User: How does this starting minibinder sit on its target, the lipopolysaccharide export protein LptA from a Betaproteobacteria bacterium?

Target: MMAKLLRVVFWGSLSISLWLASGLANAEKADKNKPIHIESDALRFDDREQVSVFTGNVVLTKGTIVIRAAEITVREDSKGNQFGVAKAAPGKLAFFRQKREGVDEFIEGEGEVIEYNGEQDWVRFSRQAIMRRLRGAQLADEAIGAVIQYDNTTDVFTVDGGASQGKAQPGGRGRVRVMLTPKQDTKASSEATPARPVPTPLVVTPALKERP

Starting design: MKEYKIKGKIEANFGNYKNKKSRKKYLESLLAIADNAEDIEFEVDGKKVSKEEFKEKLEEKIKKLDE

Structure prediction before any mutation:
Amino acid sequence: MMAKLLRVVFWGSLSISLWLASGLANAEKADKNKPIHIESDALRFDDREQVSVFTGNVVLTKGTIVIRAAEITVREDSKGNQFGVAKAAPGKLAFFRQKREGVDEFIEGEGEVIEYNGEQDWVRFSRQAIMRRLRGAQLADEAIGAVIQYDNTTDVFTVDGGASQGKAQPGGRGRVRVMLTPKQDTKASSEATPARPVPTPLVVTPALKERP
Amino acid sequence: MKEYKIKGKIEANFGNYKNKKSRKKYLESLLAIADNAEDIEFEVDGKKVSKEEFKEKLEEKIKKLDE
Repeated sequence: MMAKLLRVVFWGSLSISLWLASGLANAEKADKNKPIHIESDALRFDDREQVSVFTGNVVLTKGTIVIRAAEITVREDSKGNQFGVAKAAPGKLAFFRQKREGVDEFIEGEGEVIEYNGEQDWVRFSRQAIMRRLRGAQLADEAIGAVIQYDNTTDVFTVDGGASQGKAQPGGRGRVRVMLTPKQDTKASSEATPARPVPTPLVVTPALKERP
Repeated sequence: MKEYKIKGKIEANFGNYKNKKSRKKYLESLLAIADNAEDIEFEVDGKKVSKEEFKEKLEEKIKKLDE
């Protein structure tokens, strides 16, 4: 067992080395801790609501996360958790994409509204919701419904057809459509068994939550 | 580490204070965005202002949060 490095004198040095190696292998899994970058035509800060509203061809990136919408509203709570709501232009859908950590897979989603909860680490697609899982360039899974929520911590998504909302779609009747591709076959000898990523919380520079 | 690229307009609509910590952090972020903006139209409460006026207003609001 090697424990050192550290001359720096504490076991943390070994842990730090392990964190760095894991961090490189799990960089995409740490999207939650990456800075937000937003490009838009306009920004409006609303002091009363403590939100920032970006409008006009809005593109938000956060690590591997990309959101495209006509309007994105971003807020942050007193603990530094970030929340976002993306709204499509009328007649269009907002778009979400994120790379899954440790594998060559992407999650894509569309909806009239896309909600991101940075505290609980999930994304929700509402109204004409579509979600896709891509393996490389190939569509592997697809879900269509009124509401789809994807949980980043469990990699599970749920789909709701919307019948309970009282606004039954004409042919929908609360229907959900799902296509799933069996997983085992993709690795049937052509790929090594992927190592399970070790999710490690990274040191984040929290958005300042100090008190005055 | 917030990096925003705003191409045409930045506006601020000021109101009552609610959460002082969260508000101060937002105002400081907006100040940094404004400081780095070039050739951008600025508005405060619906009125067109200069970049310097916009920053001065933000600094005033931030200062009041420390009082």

Model: Two binder strands pair backbone to backbone with the target's I36 to D47. Binder Y4 and I6 pack on target F54, while the first helix covers target L43 and F45. All structures and binding outcomes here are computed, not measured.

User: What does K7->Q do, in the loop between those strands?

Model: It comes out behind in the prediction. K7 packs on target E39 and forms a salt bridge with it, which neutral glutamine cannot do. That may matter, but the variant has no reliable pose to inspect.

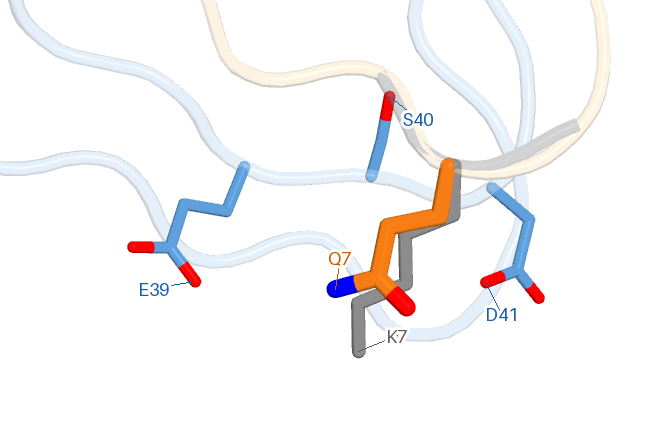
K7->Q near target E39, S40 and D41, with the old side chain gray, the new one orange and target residues blue. Dashes in these pictures mark polar contacts in a single prediction; the description keeps to bonds found in a majority of the models.

User: And N19->I, in the loop before the helix?

Model: This also falls behind the starting design. N19 only grazes target S78, and the variant's placement is uncertain, so contacts offer no explanation.

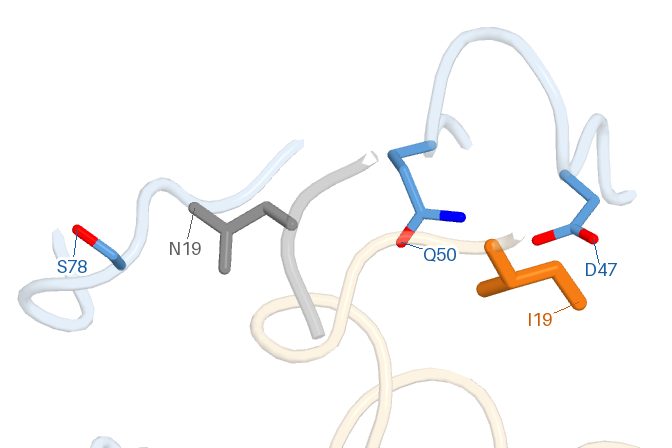
N19->I laid onto the earlier pose, near target D47, Q50 and S78.

User: What about I6->F with N19->Q?

Model: The pair comes out behind, again without a dependable pose. I6 fits against target A42, L43 and F54, where a ring might be too bulky, but the loop mutation could equally be responsible.

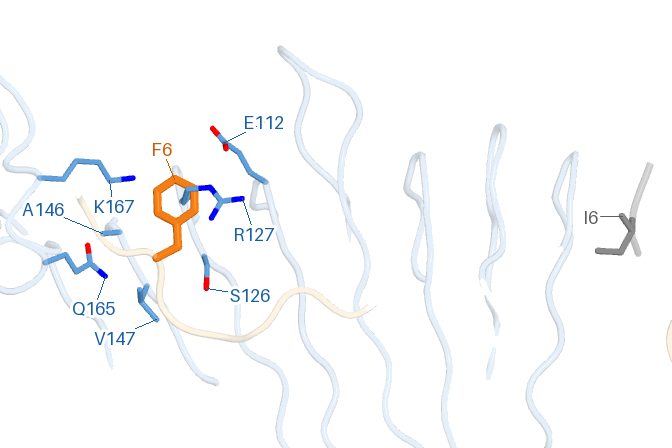
I6->F laid onto the earlier pose, with target E112, R127 and V147 among the residues drawn.

User: How does I10->Y fare in the second strand?

Model: The prediction puts it behind. I10 makes a hydrophobic contact with target L43. A larger, partly polar tyrosine may suit that spot less well, though its position is unresolved.

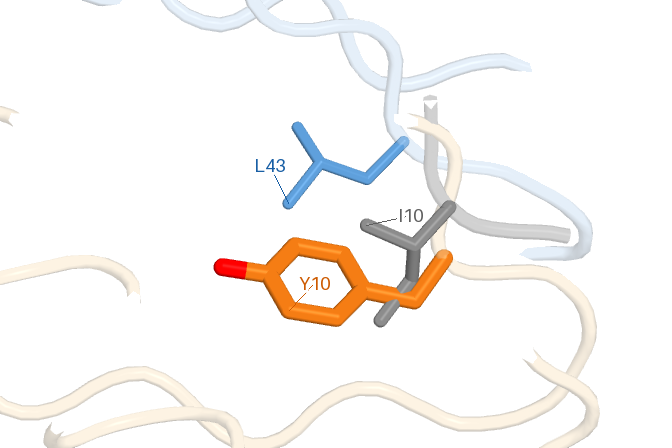
I10->Y beside target L43.

User: What happens with S22->L and Y26->W in the helix?

Model: They come out far ahead, giving the best design so far. S22 only brushes target Q50 and S78, whereas leucine packs on E76 and D77. Tryptophan keeps tyrosine's contact with target F45 and trades Q50 for S52, V74 and E76. Broader packing plausibly outweighs the loss of binder K2's salt bridge and some E3 hydrogen bonds, but neither mutation can take sole credit.

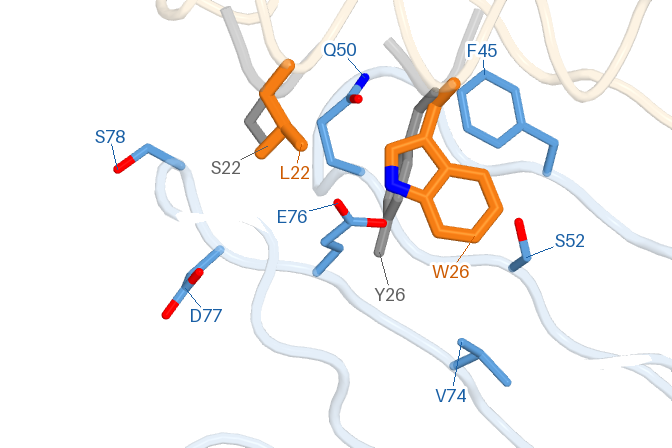
S22->L and Y26->W among target F45, Q50, S52, V74, E76 and D77.

User: Building on that, what about F14->M with R23->K?

Model: This variant lands far behind. Loop residue F14 and helix residue R23 both pack on target D47, and R23 adds a salt bridge to it. Lysine keeps the charge but has fewer ways to hydrogen bond. With no trustworthy pose, the cause stays open.

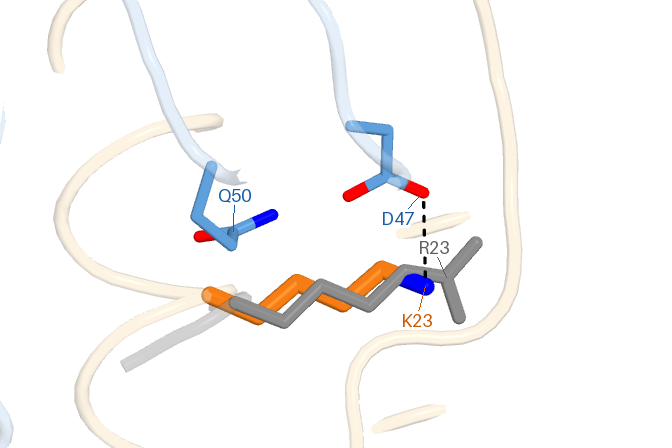
R23->K near target D47 and Q50.

User: And K25->E in the helix?

Model: It comes out behind. A salt bridge with target E76 gives way to two negative charges close together, which probably repel. Binder K2 regains its bridge to E76, but I10 and I33 lose their packing on target L43.

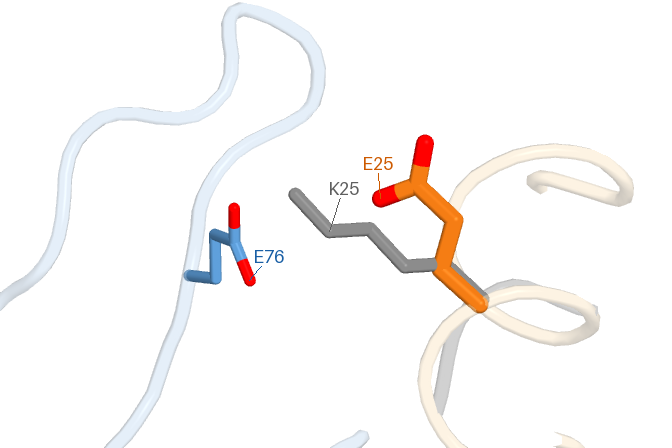
K25->E beside target E76, with the old binder laid onto the new pose.

User: How about L22->Y with K25->T?

Model: The prediction places them far behind. Tyrosine packs on target S78 instead of E76 and D77, while short, neutral threonine hardly reaches E76. Both mutations loosen contact with that acidic patch, and binder Y4 also leaves target F54.

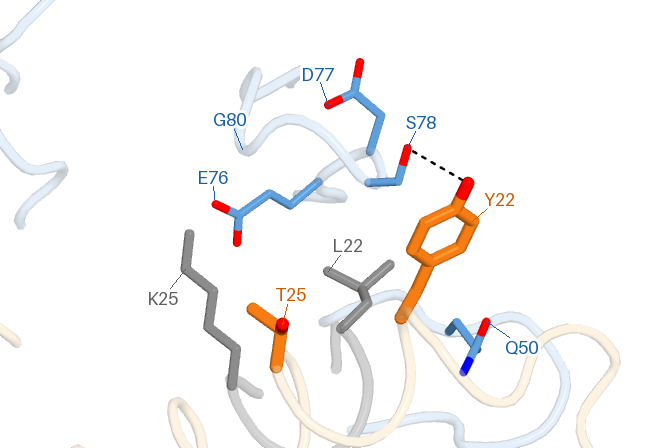
L22->Y and K25->T near target E76, D77 and S78.

User: Back in the strands, what do I6->V and K9->R do?

Model: Together they come out behind. The smaller valine loses isoleucine's packing on target A42, L43 and F54. R9 keeps backbone pairing with target L43 but not D41, and binder K7 loses its salt bridge. Poorer filling at position 6 is a plausible cause, though it is not isolated.

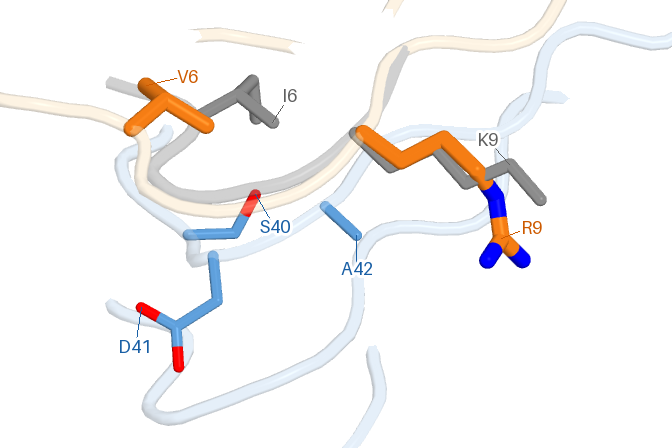
I6->V and K9->R near target S40, D41 and A42, with the old binder laid onto the new pose.

User: What about the loop mutations K2->S and N16->S?

Model: They come out far ahead and are carried forward in the best design so far. K2 has no steady contact by this stage, and S2 lightly touches target P35, I36 and Q82. S16, like the asparagine, skims target D47, and now R48 too. Some packing elsewhere disappears, so the contacts do not explain a gain this large.

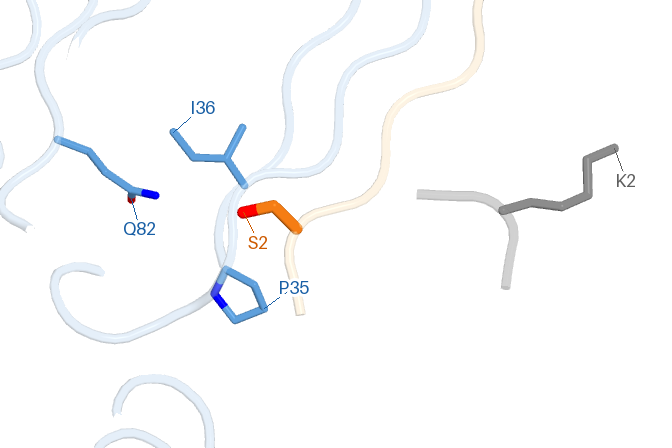
K2->S near target P35, I36 and Q82, with the old binder laid onto the new pose.

User: And E11->K with E28->R?

Model: That combination falls far behind. Strand residue 11 keeps its backbone bonds and still packs on target R44, while helix residue 28 has no steady contact either way. Placing a positive charge beside R44 may be the cost, though both charges change together.

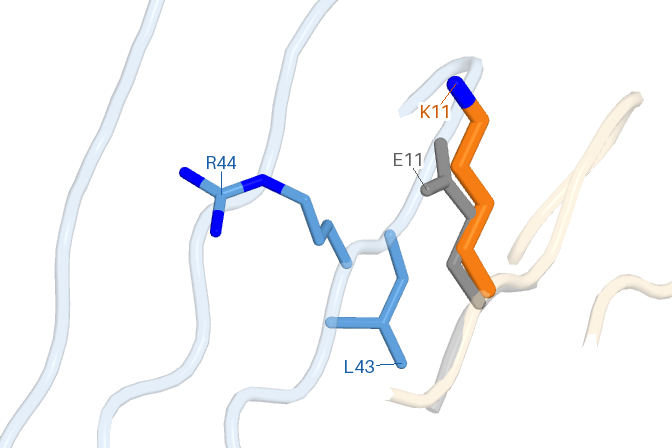
E11->K near target L43 and R44, with the old binder laid onto the new pose.

User: What does F14->W do?

Model: It comes out far behind. Tryptophan keeps the packing on target D47 and adds F45, but the backbone hydrogen bond to R48 disappears. Binder Y17 and L22 also leave target Q50, suggesting that the larger ring displaces the loop.

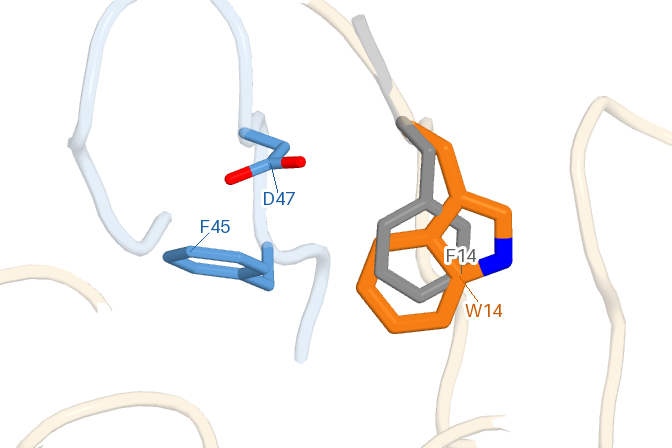
F14->W beside target F45 and D47.

User: How do Y4->N and K5->E fare in the first strand?

Model: The prediction puts them far behind. Y4 packs on target I38 and F54, and K5 pairs with the backbone of I38 and S40. Neither replacement holds a steady contact. Losing the ring and bringing an acid near target E39 could each unsettle the strand.

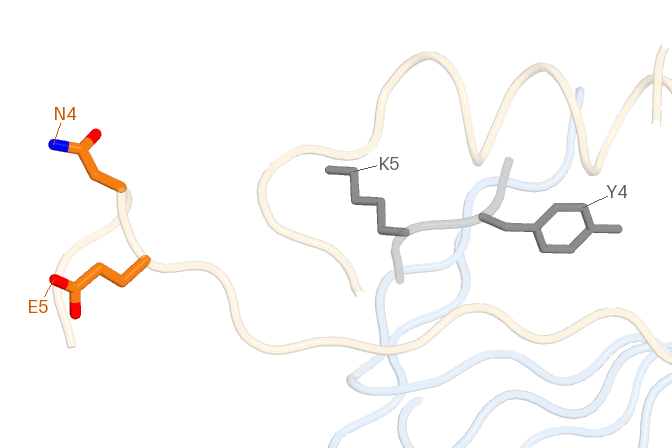
Y4->N and K5->E, with the old binder laid onto the new pose and no target residue close enough to draw.

User: What about K25->E on the current background?

Model: Here it comes out far behind. Once more, like charges replace the salt bridge to target E76. Binder W26 shifts from target V74 toward Q50, V51 and E76, which apparently does not compensate.

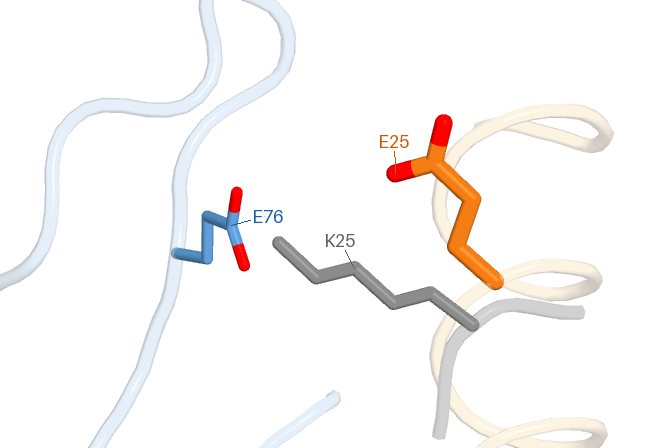
K25->E beside target E76.

User: And E11->D?

Model: It ends up far behind. Aspartate preserves the charge, the backbone bonds to target L43 and F45, and the packing on R44. Some packing even appears elsewhere. Glutamate's length or greater ease in a strand may matter, but the contacts do not show why.

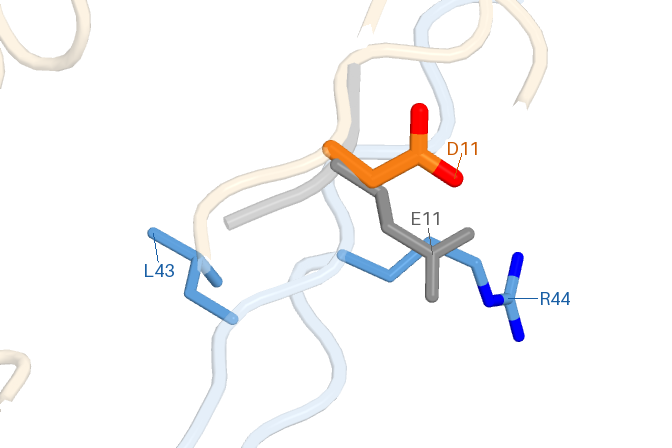
E11->D near target L43 and R44.

User: What happens with W26->N?

Model: It comes out ahead and becomes the best design so far. Asparagine gives up target S52 and V74, keeps F45 and hydrogen bonds to Q50. Binder Y4 gains packing on target I36, and I10 returns to L43. A well-placed polar group seems to serve better here than bulk.

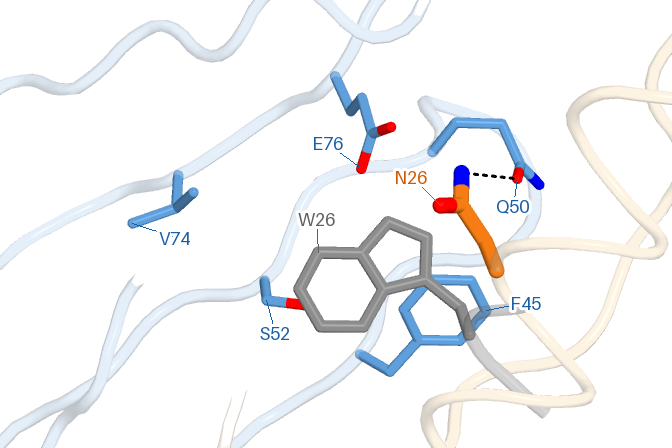
W26->N among target F45, Q50, S52, V74 and E76.

User: And E3->N with N19->V?

Model: They come out far behind. N3 gains a hydrogen bond to target H37 but loses backbone pairing with I36, and binder S2 loses its own bond to I36. V19 drops the faint touch on target S78. The strand's end may be fraying, although every variant replacing N19 falls behind.

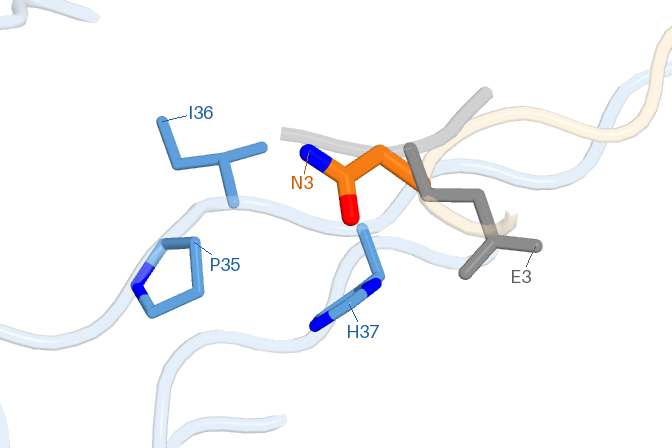
E3->N near target P35, I36 and H37.

User: Which design is best overall?

Model: The one carrying K2->S, N16->S, S22->L and Y26->N. It is far ahead of the start in the prediction, with a confidently modelled interface.

Final design: MSEYKIKGKIEANFGSYKNKKLRKKNLESLLAIADNAEDIEFEVDGKKVSKEEFKEKLEEKIKKLDE

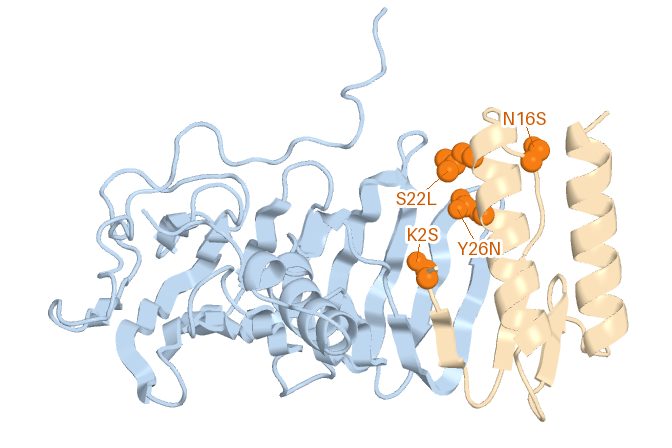
The final complex, with the target pale blue, the binder pale orange and side chains that differ from the start as orange spheres.

User: So what does this target want from a binder?

Model: The predictions favor continuous backbone pairing along target I36 to D47, supported by hydrophobic side chains: binder Y4 and I6 on target F54, I10 and I33 on L43, and L27 and L30 on F45. They favor matched charges, with binder K25 at target E76, R23 at D47 and a full-length glutamate at position 11 beside R44.

They also favor keeping binder K7, F14 and N19, and a small hydrogen-bonding asparagine at 26 facing target Q50. Binder L22, S2 and S16 belong to the favored design, though each arrives in a pair. They disfavor an acid facing target E76, bulkier rings at binder positions 10 and 14, and changes that loosen the strand pairing.